User: How can a small protein cover a site where leucines and aromatic rings lie among lysines and acidic residues? The target is an HTH luxR-type domain-containing protein from Flavobacteriales, and the design is a 76-residue minibinder.

Target sequence: MGLIKDKENVIKQKNLERDKLKQKLNVAFDEVISLAKENDASFLIRFQEVYPKVCEKLLEVNPKLVNTELSLCAMIWLNFSSKNIAQYTHVQPKTVQTKKYRLRKKLDLPEGTNLYVWIKNL

Starting binder: GVDIKKVLKLTIKKIKKAMKKAKSPKDVSDDEIITIAITTFGEYANNNGLNVADSGSYAKILFSEVAKEVVKLRAQ

Structure prediction before any mutation:
């Protein structure tokens, strides 16, 4: 009788922990979708609230990165494609590709370095 | 479409790697778990030409399974 109650309490606690983490994951992903629809200024502010360490590490690499460059890094970190970034920032995909090229130079990345892989590994 | 089993395997592999680097599996925070899951799903979507914003239903299924596995791993 007591052992069965102890097992029930353990199962209840594990179910609560699972449901809490599941909810946090769903909320975080909904935030990513919401961030994809923000303008550049609001996007970066919200991104830094959710993922503060990403911008901190980027500024360690280059303290002179400006907000538009940090915003582009954040979208790349979230794995937004050039088409997705262009759609959400209302520019042409070629413009996004040019901005990525300039970003690579500002980050001083070796030629051939995959920008998405490099940013993911910050 | 999204191969949920493959993305789950990749996500759990990365979570287990983080748990091995930590003092204990319980020392890998929910925030670290969330970061791994979000970035792994985004990487998979990008590699397979999928729009992350349109993948919400697949992500919801994946995150339910990730949460189950994390609780199991923490209980070991």

Expert: It has to shield nonpolar surface while leaving charged groups with water or a partner. Every statement about binding here rests on computation rather than experiment, as do the structures. At the start, binder helices 2 and 3 lie against target L21, L25 and F29, and helix 2 also reaches target W77.

User: What does R74N in binder helix 3 do?

Expert: Predicted binding is about the same. Binder R74 forms a salt bridge with target E17, whereas the shorter, neutral asparagine has no lasting partner. New contacts appear elsewhere, including with target Y51 and F80, so the bridge may be either minor or compensated. The starting design remains the running best.

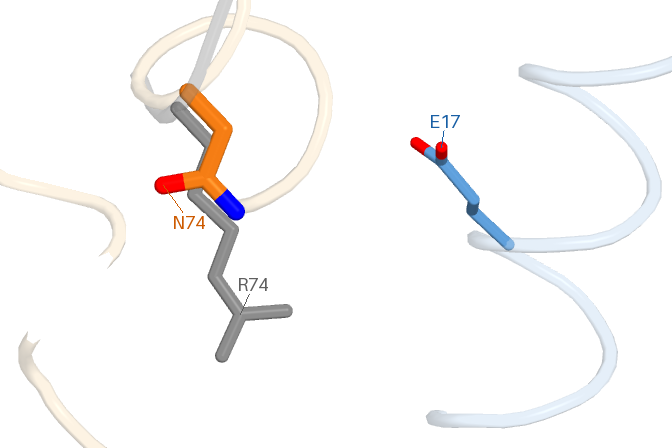
R74N near target E17, with the old side chain in gray, the new one in orange and target residues in blue. Each close-up shows one of several predicted models, with close polar atoms joined by dashes; some don't hold up in repeat predictions, and the text doesn't count them.

User: And T35V in helix 2?

Expert: This variant ranks better and becomes the running best. Binder T35 rests on target W77, while V35 sits against target P52. Replacing a hydroxyl with a methyl plausibly suits that nonpolar ring. The wider interface shifts too: the binder gains contacts with target Y51, L78 and F80, and loses a backbone hydrogen bond to target N79, along with both a salt bridge and a repulsive pairing at target K120.

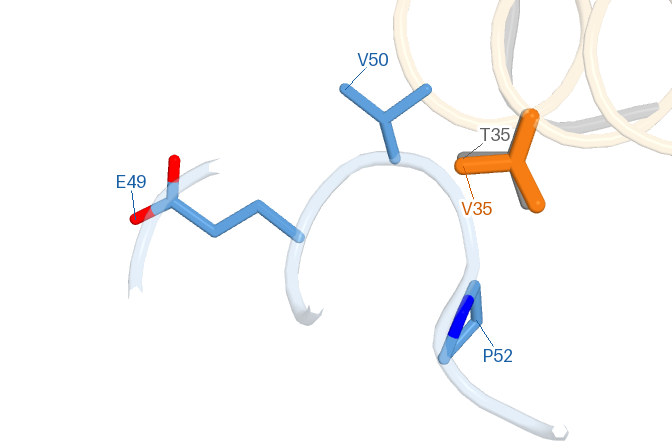
T35V with target E49, V50 and P52, the old binder superimposed on the new pose.

User: How does G56F in helix 3 fare?

Expert: It is a large predicted loss and is dropped. Glycine only grazes target F29, whereas phenylalanine lies against target F29 and I33. However, binder V52 leaves target F29 and binder A53 leaves target F80, so in this setting the ring may displace its neighbors.

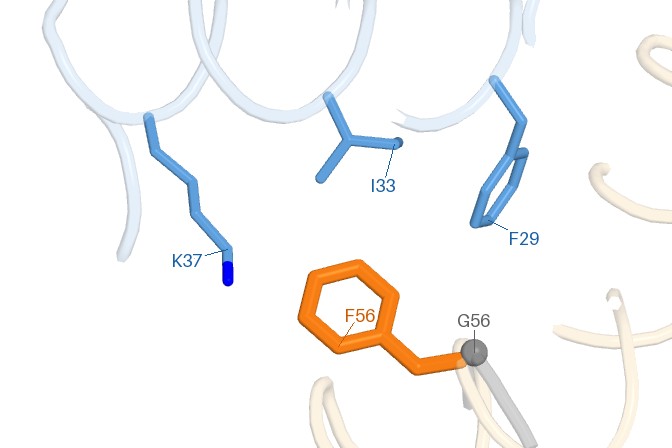
G56F with target F29, I33 and K37, the old binder superimposed on the new pose.

User: What about N46G in helix 2?

Expert: Predicted binding is weaker, so N46 stays. The asparagine hydrogen bonds to the backbone of target W77 and leans on target K120, while glycine merely brushes target S81. Other contacts rearrange, apparently without making up for the missing side chain.

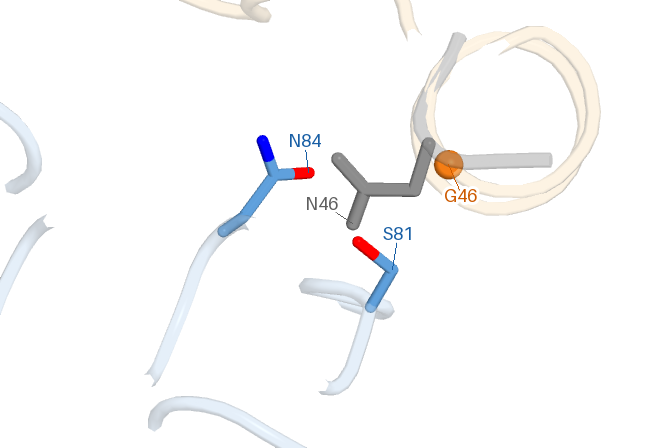
N46G with target S81 and N84, the old binder overlaid on the new pose.

User: What happens with G42Q and A45M in helix 2, together with K60R in helix 3?

Expert: The variant is expected to be a stronger binder, and all three carry forward. Binder G42 hardly reaches target W77, but Q42 lies against target Y51, W77 and L78. Position 45 has no consistent target contact before or after. Binder R60 keeps the lysine's contact with target N26 and its salt bridge to target D30. Filling space at 42 is a plausible explanation, though no substitution is isolated.

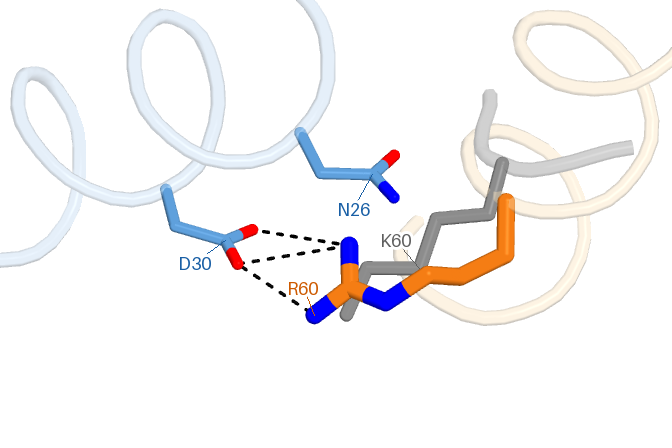
K60R with target N26 and D30.

User: What does G56F do on this background?

Expert: Here it is a predicted gain and joins the running best. Binder G56 has no stable contact, while F56 meets target F29, D30 and I33. Binder M45 also reaches target F29, although binder V52 loses target L78. V52 has already moved from target F29 to target I33 in the preceding variant, which may leave room for a ring that was costly before.

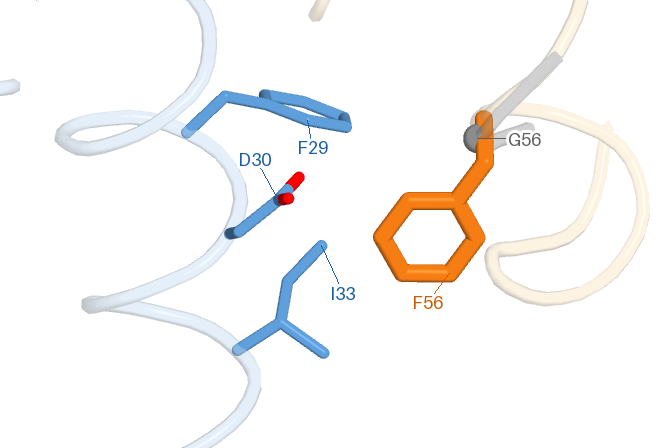
G56F with target F29, D30 and I33.

User: And N46G on this background?

Expert: It again ranks worse and is set aside. Glycine makes a backbone hydrogen bond to target K120, but gives up the asparagine's bond to the backbone of target W77. Both variants lose that bond, suggesting that it matters; glycine's flexibility may also loosen the helix.

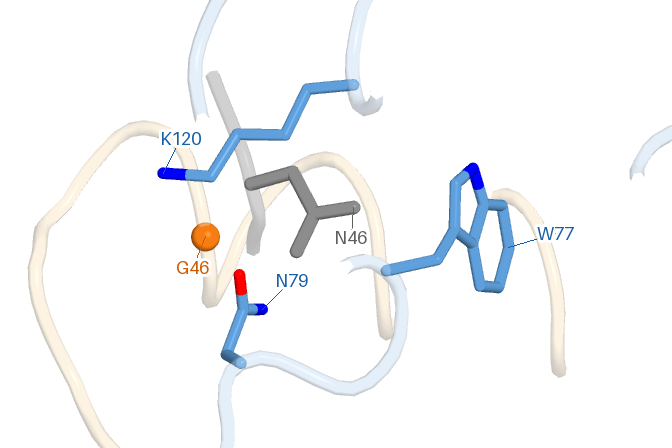
N46G with target W77, N79 and K120.

User: What follows from F63D in helix 3?

Expert: The variant is predicted to bind far worse, so F63 is retained. The ring covers target L25, N26 and F29, and with aspartate the binder cannot be placed reliably. A short, charged side chain probably suits this largely nonpolar patch poorly, since burying a carboxylate means stripping away its water.

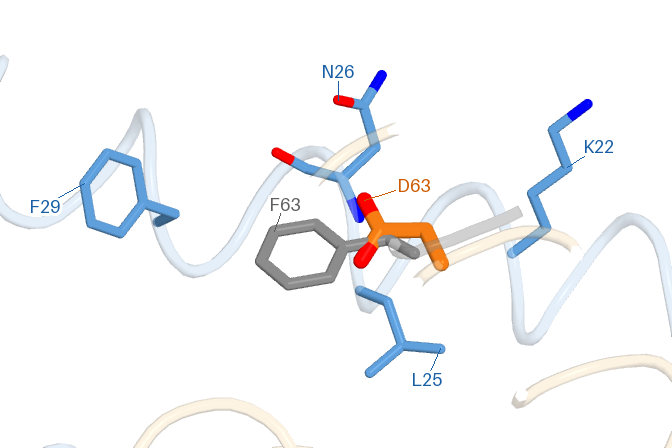
F63D with target K22, L25, N26 and F29.

User: How about S55L in helix 3?

Expert: The ranking is essentially unchanged, and serine stays. Binder S55 rests against target F29, while leucine only skims it. Extra hydrophobic bulk seems to offer little when it does not settle onto the target.

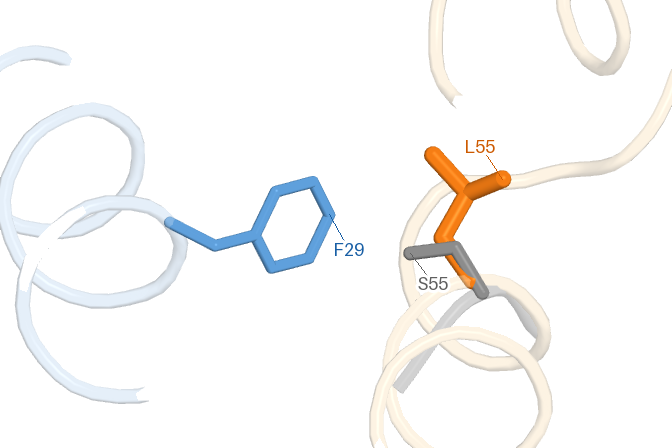
S55L with target F29.

User: What does I38N in helix 2 do?

Expert: Predicted binding is stronger, making this the running best. Isoleucine touches target L25, A28, F29, V50 and Y51; asparagine keeps only V50 and Y51. Meanwhile binder R60 gains a hydrogen bond to target N26, binder V66 reaches target L25, and binder M45 leaves target F29. Removing the branched side chain may let helix 3 seat better, even as position 38 touches less.

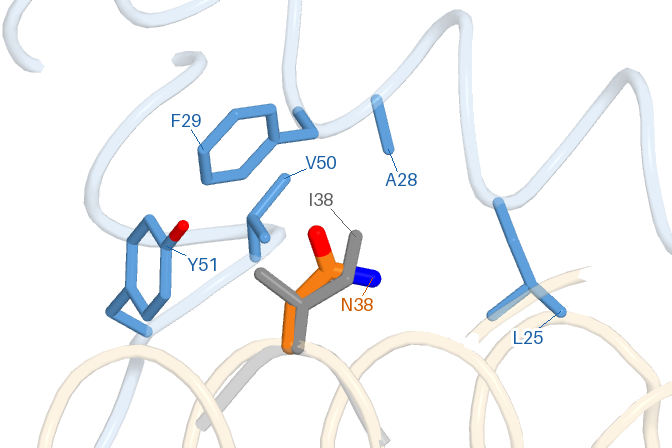
I38N with target L25, A28, F29, V50 and Y51.

User: And L50F in the binder's loop, with F63L and A67Q in helix 3?

Expert: Together they give a large predicted loss, and none is kept. In the running best, binder L50 makes a backbone hydrogen bond to target N79, F63 covers target L25, N26 and F29, and A67 nestles against target R18, L21 and K22. The variant has no trustworthy placement. Losing the ring or crowding position 67 could be responsible, but the effects cannot be separated.

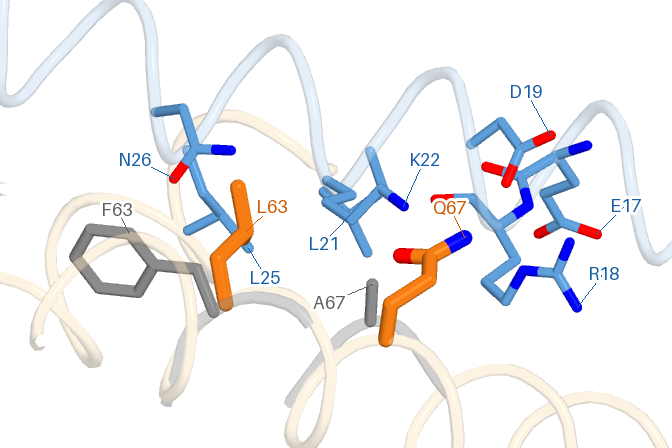
A67Q and F63L with target E17, R18, D19, L21, K22, L25 and N26, the variant overlaid on the earlier design's pose.

User: What about A67Y alone?

Expert: It ranks far worse, so alanine remains. Tyrosine touches the same target residues, R18, L21 and K22, but binder V66, K68 and V71 lose their contacts with target L25, R18 and K14, respectively. The bulky ring probably props the helices apart.

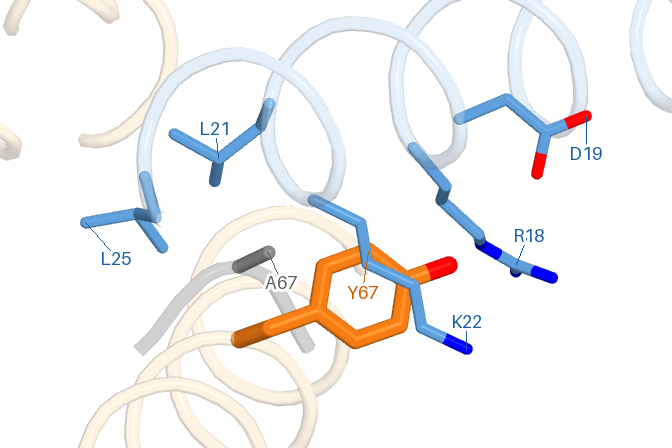
A67Y with target R18, D19, L21, K22 and L25.

User: How does V35H in helix 2 fare with S55D and A67V in helix 3?

Expert: This variant is expected to be a much weaker binder and is discarded. Binder H35 keeps target P52, adds target V50 and hydrogen bonds to the backbone of target E49. Binder D55 loses serine's faint touch on target F29. V67 keeps alanine's partners, yet binder V66 leaves target L25 and binder R60 loses its hydrogen bond to target N26. Crowding at 67 would fit the tyrosine result, though either other substitution may contribute.

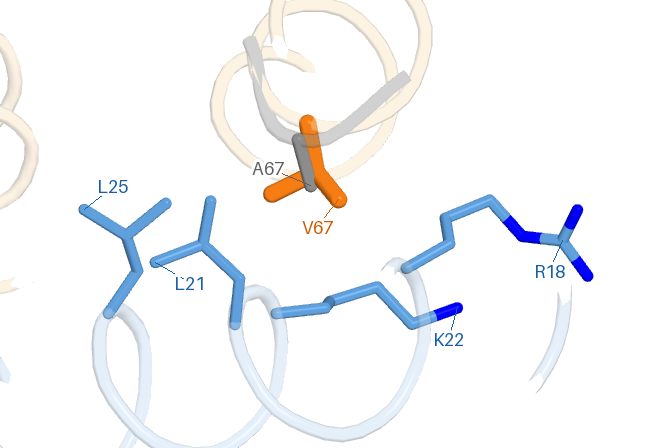
A67V with target R18, L21, K22 and L25.

User: What happens with N38Y in helix 2?

Expert: Predicted binding is far weaker, and N38 stays. Tyrosine retains target V50 and Y51, adds target L25, A28 and F29, and hydrogen bonds to the target backbone. However, the R60 hydrogen bond and V66 contact that the binder gained with asparagine disappear. As with isoleucine, reaching toward target L25 and F29 from here may hinder helix 3.

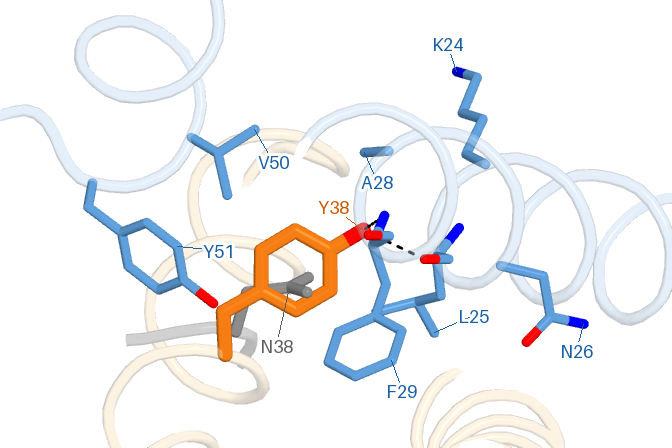
N38Y with target K24, L25, N26, A28, F29, V50 and Y51.

User: What about V7L and I12M in helix 1, plus K68E in helix 3?

Expert: The variant ranks about level with the running best, which is unchanged. Neither helix 1 position engages the target steadily, before or after. Binder E68 keeps lysine's contact with target R18 and adds a salt bridge, while binder V66 loses target L25. These effects may cancel, or water may screen the new charge pair.

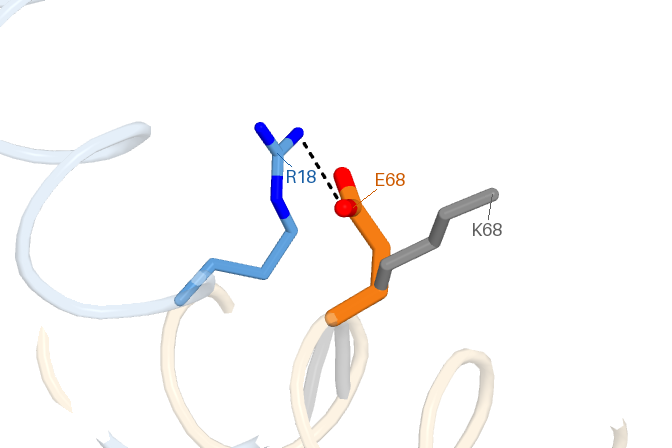
K68E with target R18.

User: And R74K in helix 3?

Expert: There is no clear predicted gain or loss, so arginine stays. Lysine preserves the positive charge but loses the salt bridge to target E17. Together with R74N, this suggests that the bridge contributes little.

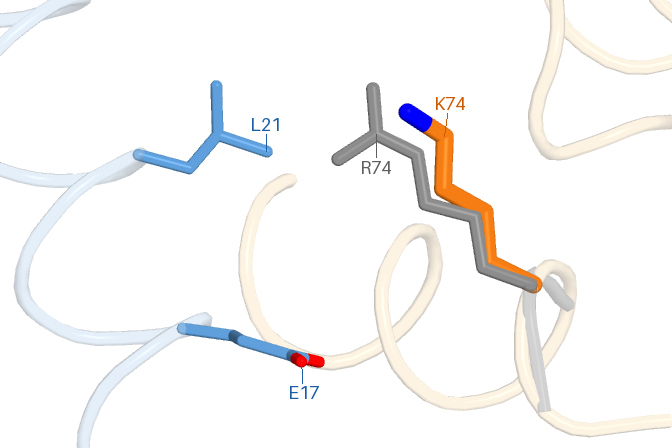
R74K with target E17 and L21.

User: Which design is best overall?

Expert: The one carrying T35V, I38N, G42Q, A45M, G56F and K60R. It ranks far better than the start, and its interface is predicted with confidence.

Final binder: GVDIKKVLKLTIKKIKKAMKKAKSPKDVSDDEIIVIANTTFQEYMNNNGLNVADSFSYARILFSEVAKEVVKLRAQ

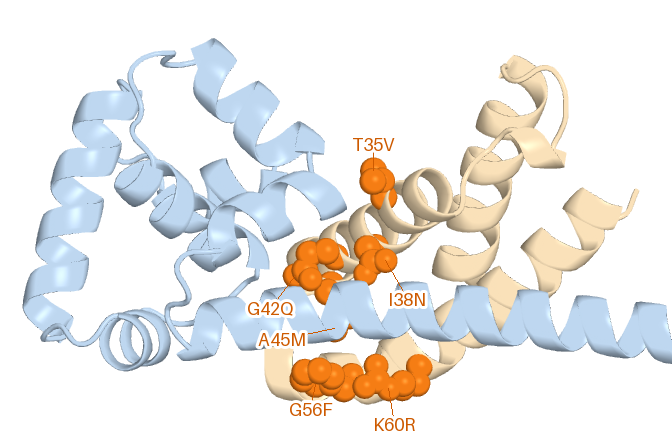
The final complex, with the target in pale blue, the binder in pale orange and side chains that differ from the start as orange spheres.

User: What does this target want from a binder?

Expert: The predictions favor nonpolar cover for target L21, L25 and F29. Binder F41, F56 and F63 gather around target F29, while binder I33, I34, V66 and V70 cover the leucines. F56 helps only after the substitutions at 42, 45 and 60, so its value depends on its surroundings.

Along binder helix 2, they favor valine at 35 against target P52, a compact asparagine at 38, and an asparagine at 46 that bonds to the backbone of target W77. Binder Q42 beside target W77 and L78, and binder R60 beside target N26 and D30, belong to a favorable combination. Salt bridges from binder positions 68 and 74 appear to matter little.

The predictions argue against aspartate at binder position 63, glycine at 46 and tyrosine at 38. At 67 they favor alanine: every variant with something larger ranks far worse, although only tyrosine is tested alone. Added contacts at one position seem to help only when the neighboring residues can stay seated.